The starting design is a 90-residue minibinder that rests two helices against its target, a thioredoxin domain-containing protein from Bacillaceae.

Target sequence: MNNQTTINKAIYTFTPLCGTCQLAGKMLDIAKEVLPNASLEKVNLNYAKELAEEYQIQSVPCLILIKDNQPIEKIYAFHSVPYLVDQLKRITE

Starting binder sequence: NNVEGLSEAQKERRHRLMAANLEMLKIVFKSEKEEDLETVEANVNYLIRAFRELRKVSKGKLRRKIVKRLRQLAILRKKTAKKLRRVRAQ

Structure prediction before any mutation:
Amino acid sequence: MNNQTTINKAIYTFTPLCGTCQLAGKMLDIAKEVLPNASLEKVNLNYAKELAEEYQIQSVPCLILIKDNQPIEKIYAFHSVPYLVDQLKRITE
Amino acid sequence: NNVEGLSEAQKERRHRLMAANLEMLKIVFKSEKEEDLETVEANVNYLIRAFRELRKVSKGKLRRKIVKRLRQLAILRKKTAKKLRRVRAQ
């Protein structure tokens, strides 16, 4: 039986027409390779409008950090791979 | 980042992901926005370190590919530094 009382994950939101989303996605691919136990889901917002409303996503790319069932941060500036690894660690404990 | 113990398939995967990142940095480098160029600079510096680590455990064709990537990154780093100086002076 899985742990149903605690959800820790990162949700990366993008659209296909978003130029900066391609770089953000590639940076996250490396970050996930470095931290393979991190829970990372990539979501095309064109097919998930409810998610955009729920989390009040204002633009893409956006990385939503969820720890203990709570959104603890929305990240719009991705900076660097090491920065993203540090962010993913916050929800991988 | 720990590269010891990687299988040959894992080394190829890391090279592929890092190379795709490098190609995207070349595209973003065309931006005139300081923030975008700072992102390119930070990630070029990271990729240089990451490719050097992967090179230590790589042989043959993969190692030669990594050497090519490092040459491309050295050029991009110089170009990015020059472009950042110009953009910041505007």

The binder's first helix runs along the target helix bearing Q22, L23, K26, D29, I30 and E33, with binder R13 and R14 forming salt bridges to E33. From the second helix, binder N43 and Y46 reach the target's H79–S80 loop and the adjoining helical residues V81 and P82. All structures and effects described here are computed, with each predicted interface scored rather than measured. Each mutant is compared with the template, the best design up to that point.

## N1V

Binder N1, in the terminal loop, grazes target V34. With valine in its place, the mutant ranks far worse, and no reliable pose emerges. So light a contact does not explain so large an effect.

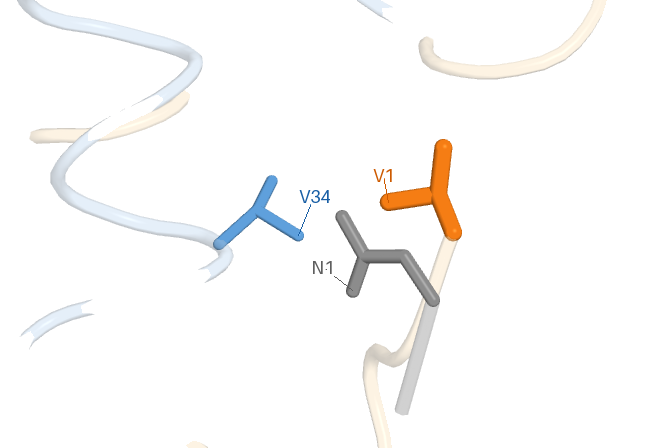
N1V beside target V34, with the old side chain in gray, the new one in orange and target residues in blue. Each close-up shows one of several predicted models, with close polar atoms joined by dashes; the description keeps to bonds found in a majority of the models.

## A20R

A20, on the binder's first helix, lies against target K26. The predicted effect of arginine is strongly negative, and the binder's placement becomes uncertain. A long, positive side chain probably crowds the lysine and repels its charge.

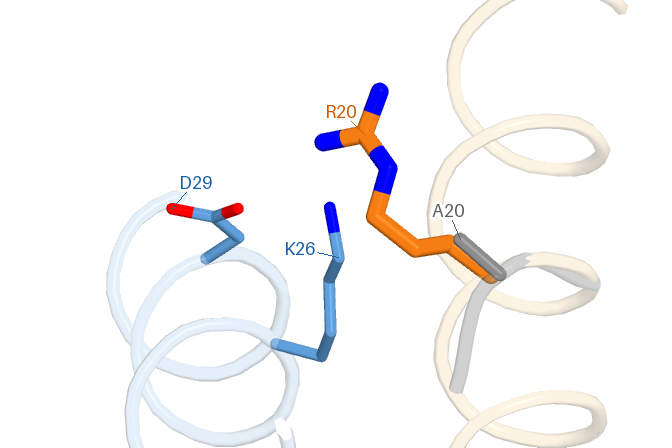
A20R laid onto the template's pose, with target K26 and D29.

## T39V

In the second helix, binder T39 brushes target L23 and H79. Valine, which swaps the hydroxyl for a methyl group, scores below the template. The complex is not confidently modelled, and these marginal contacts offer no clear cause.

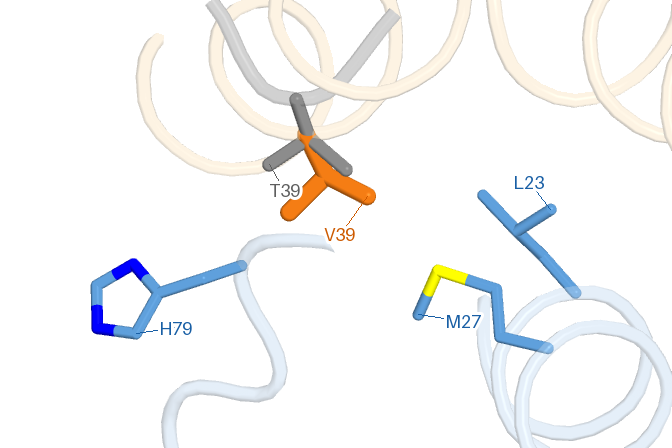
T39V with target L23, M27 and H79.

## L25A/E35R

Binder L25 packs against target L23 from the first helix, while E35 in the second makes no lasting contact. The double mutant comes out behind in the prediction, without a dependable pose. Trimming the leucine may cost hydrophobic packing, but the charge reversal could also be responsible.

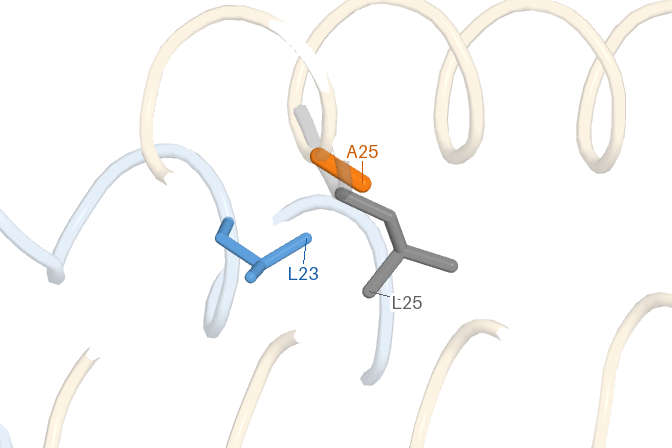
L25A next to target L23.

## L17I

L17, in the binder's first helix, rests on target D29 and E33. Its isomer isoleucine ranks far worse and leaves the pose unresolved. Branching nearer the backbone may fit this spot poorly, and it also suits a helix less well.

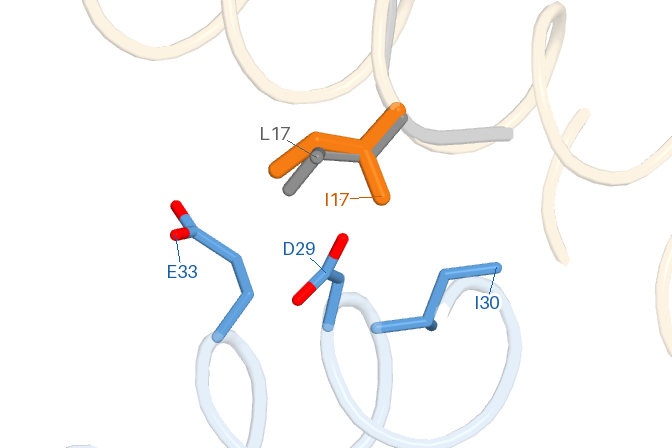
L17I superimposed on the template's pose, with target D29, I30 and E33.

## R14Y

Binder R14 forms a salt bridge with target E33. The tyrosine mutant scores far below the template, with no convincing placement. A neutral ring cannot pair with the glutamate's charge, which may account for part of the loss.

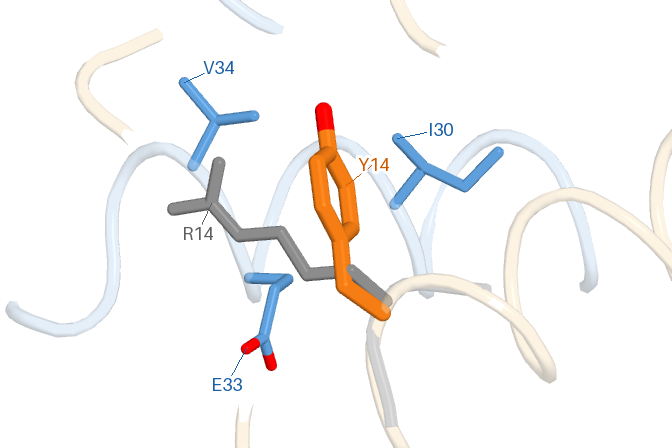
R14Y laid onto the template's pose, with target I30, E33 and V34.

## N1L

Leucine now replaces the terminal binder asparagine that skims target V34. The predicted effect is negative, though milder than with valine, and the pose is again uncertain. Both hydrophobic replacements trail asparagine, for reasons the contacts do not reveal.

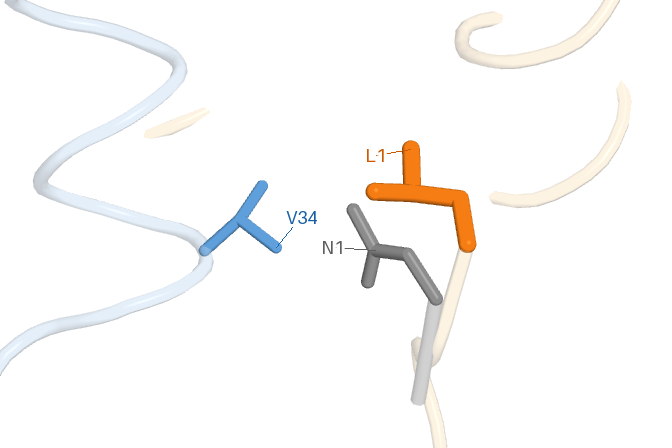
N1L beside target V34.

## I27K

I27 belongs to the binder's first helix and has no steady contact with the target. With lysine here, the mutant comes out ahead in the prediction and becomes the template. The lysine makes no steady contact either, so any benefit is presumably indirect, perhaps through better helix stability or a more soluble surface.

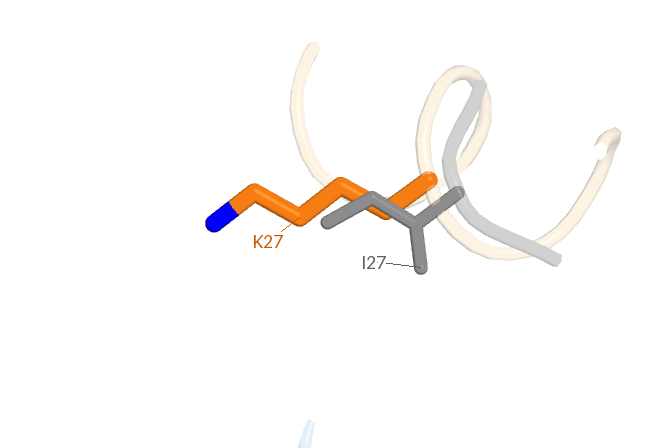
I27K, with no target residue near enough to be drawn.

## T39V with I27K

Valine is tried again at binder position 39, where the template's threonine lightly touches target L23, M27 and H79. This time the mutant ranks about level, and the template stays. Valine keeps the same faint contacts, as expected from its similar shape. The earlier penalty thus seems to depend on the background, and the hydroxyl appears dispensable here.

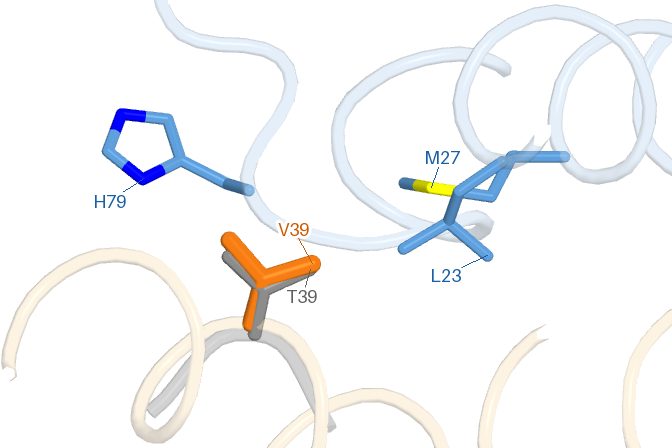
T39V in the I27K background, with target L23, M27 and H79.

## R14N

In the current template, binder R14 leans on target E33 without a steady salt bridge. Asparagine scores far below it and yields no trustworthy pose. Taken with the tyrosine result, this suggests that arginine's reach, its charge or both matter beside the glutamate.

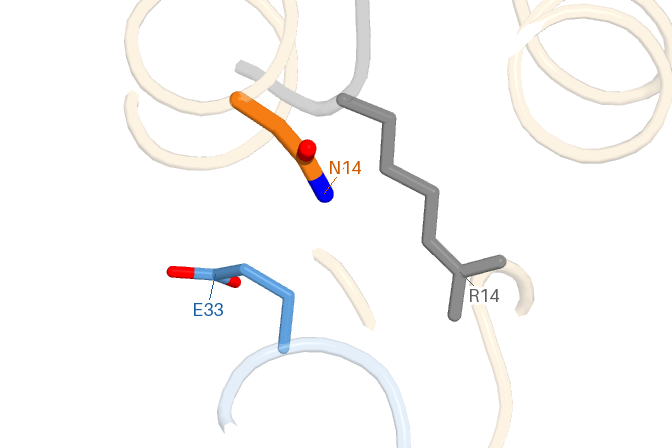
R14N next to target E33.

## N43D/L47K

On the second helix, binder N43 packs against target M27 and S80 and hydrogen-bonds to the backbone of H79 and V81, while L47 just reaches I30. The mutant falls far behind in the prediction and cannot be placed with confidence. Aspartate lacks the amide's hydrogen-bond donor, and lysine brings a charge toward a hydrophobic residue. Either could be the cause.

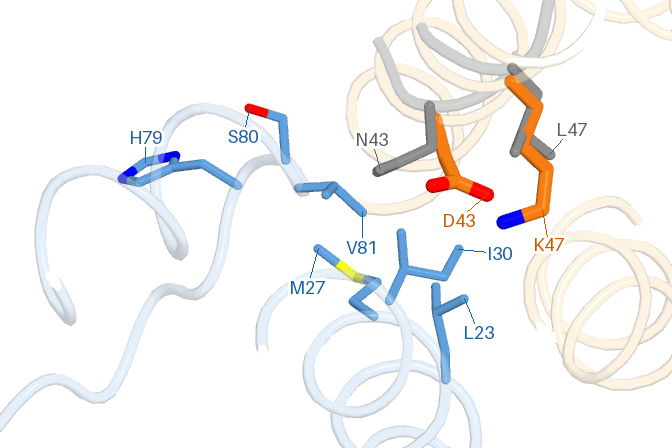
N43D/L47K superimposed on the template's pose, with target L23, M27, I30, H79, S80 and V81.

## H15F/M24E

Both positions lie in the binder's first helix, where H15 has no regular target contact and M24 packs on Q22 and L23. The pair scores above the template and is carried forward. F15 stays clear of the target, whereas E24 keeps the methionine's partners and adds K26. An acid beside that lysine is plausibly favorable, although no salt bridge is modelled and neither mutation is tested alone.

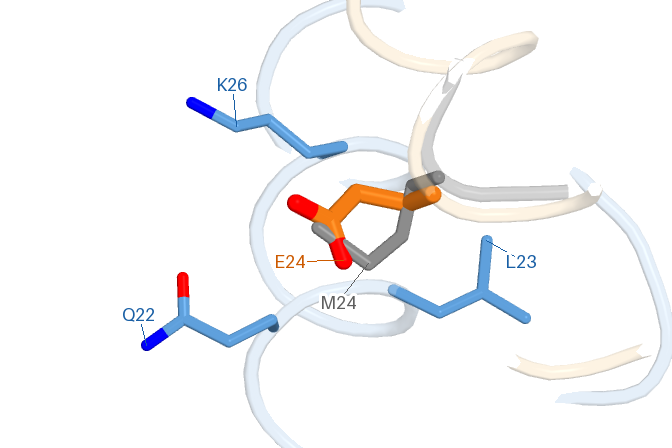
M24E with target Q22, L23 and K26.

## L17N/V28I

Binder L17 lies against target D29 and E33, and V28, further along the same helix, against L23. The predicted effect of changing both is strongly negative, with no settled pose. The result fits a preference for leucine at position 17, as L17I suggests, but the larger residue at 28 may contribute.

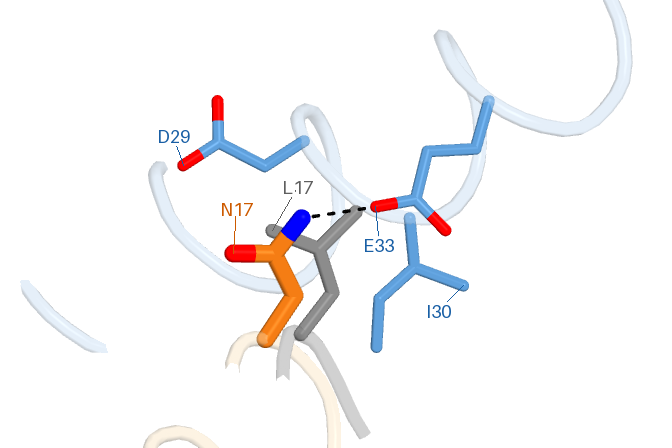
L17N with target D29, I30 and E33.

## D36F

D36, in the binder's second helix, makes only glancing contact with target T20. The phenylalanine mutant ranks worse. Its ring does pack on T20, but binder R13 loses its packing against E33. Added bulk at one end of the interface may shift the binder enough to loosen the other.

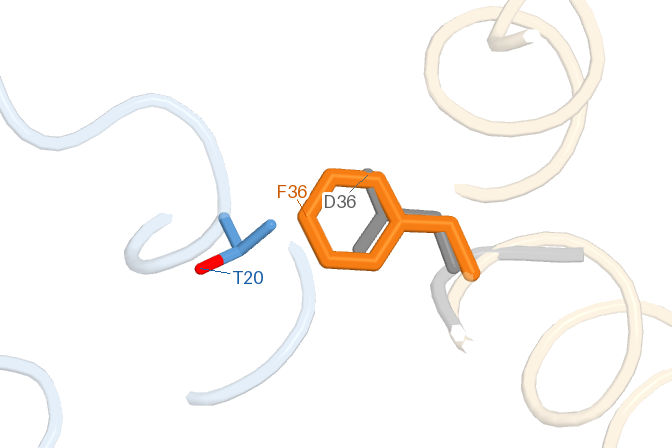
D36F beside target T20.

## A42N/L47M

These second-helix binder residues sit at the margin of the interface, A42 skimming target H79 and S80, and L47 skimming I30. The mutant comes out far behind in the prediction. M47 now packs on I30 and N42 remains a faint contact, while binder N43 no longer packs on S80. Disturbing N43 may outweigh the new contact, though the effect cannot be assigned to either mutation.

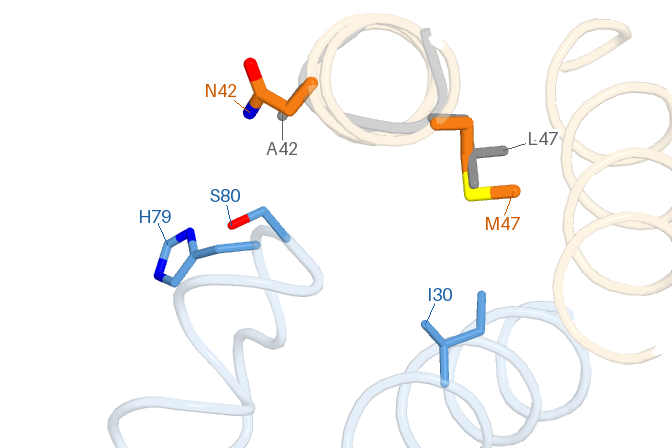
A42N/L47M with target I30, H79 and S80.

## N21L

Binder N21, midway along the first helix, touches target K26 and I30. Leucine scores far above the template, and this mutant takes over. L21 packs on M27 and I30, while binder L25 gives up its packing on L23. The likely gain comes from covering a hydrophobic patch with a nonpolar side chain, where asparagine's amide would shed water with little in return.

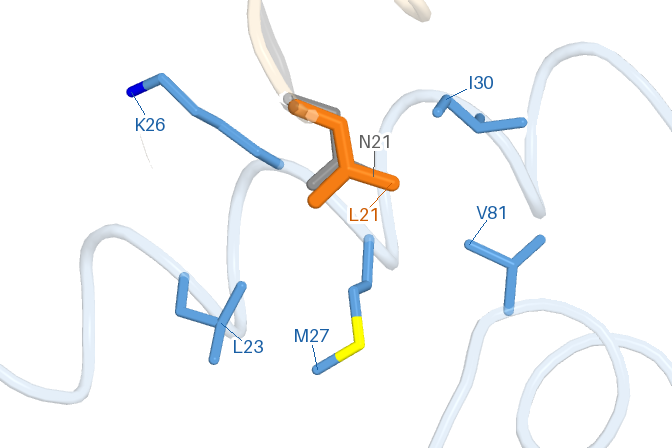
N21L with target L23, K26, M27, I30 and V81.

## R13K/T39F

Binder R13 packs against target E33 and forms a salt bridge with it, while T39 lightly touches L23 and H79. The mutant ranks far worse, so the template is kept. K13 preserves both interactions with E33, and F39 packs on L23, M27 and H79. Binder L17 gains I30 and L21 gains K26, but E24 loses K26. The ring may force a less favorable seating, although the contacts neither explain the drop nor separate the two mutations.

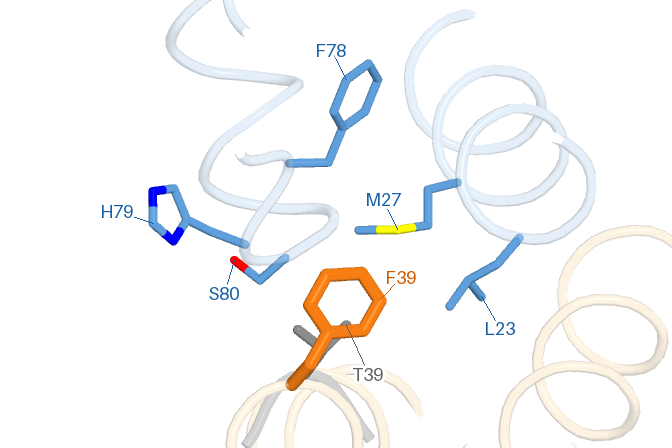
T39F with target L23, M27, F78, H79 and S80.

## The resulting design

The best design overall is H15F/N21L/M24E/I27K, which ranks far better than the start and has a confidently predicted interface.

Final binder sequence: NNVEGLSEAQKERRFRLMAALLEELKKVFKSEKEEDLETVEANVNYLIRAFRELRKVSKGKLRRKIVKRLRQLAILRKKTAKKLRRVRAQ

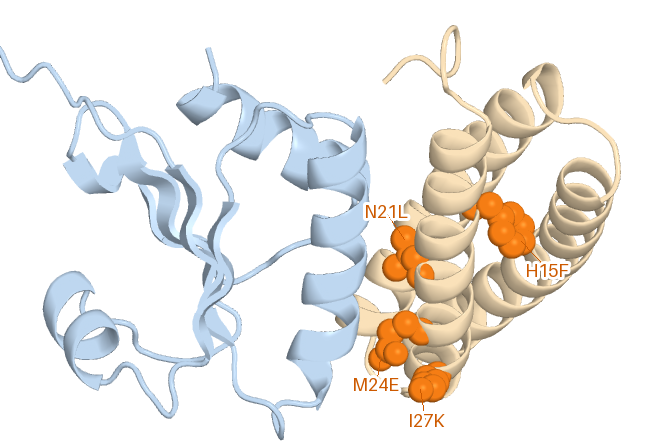
The final complex, with the target in pale blue, the binder in pale orange and the side chains that differ from the start as orange spheres.

The predictions favor a hydrophobic center flanked by complementary charges. The clearest gain is leucine at binder position 21, against target M27 and I30. Around it, binder Y46 covers target I30, V81 and P82, and binder V28 meets L23. Near target K26, the favored arrangement is a small residue at binder position 20 and glutamate at 24, the latter supported only together with H15F. Target E33 is best served by binder arginines at 13 and 14 and by leucine at 17, which also rests on D29.

Binder N43 supplies a neutral amide for the target backbone at H79 and V81 and seems worth keeping. So does N1, which in the final model packs on target V34 and shares a backbone hydrogen bond with it. Away from the interface, lysine is preferred to isoleucine at binder position 27.

The predictions disfavor a bulky positive residue facing target K26, neutral replacements for binder R14, and even a conservative substitution of L17. They also argue against enlarging marginal contacts from the second helix: mutants with larger residues at 36, 39 or 47 can add packing, yet each that does so loses a contact elsewhere and ranks worse.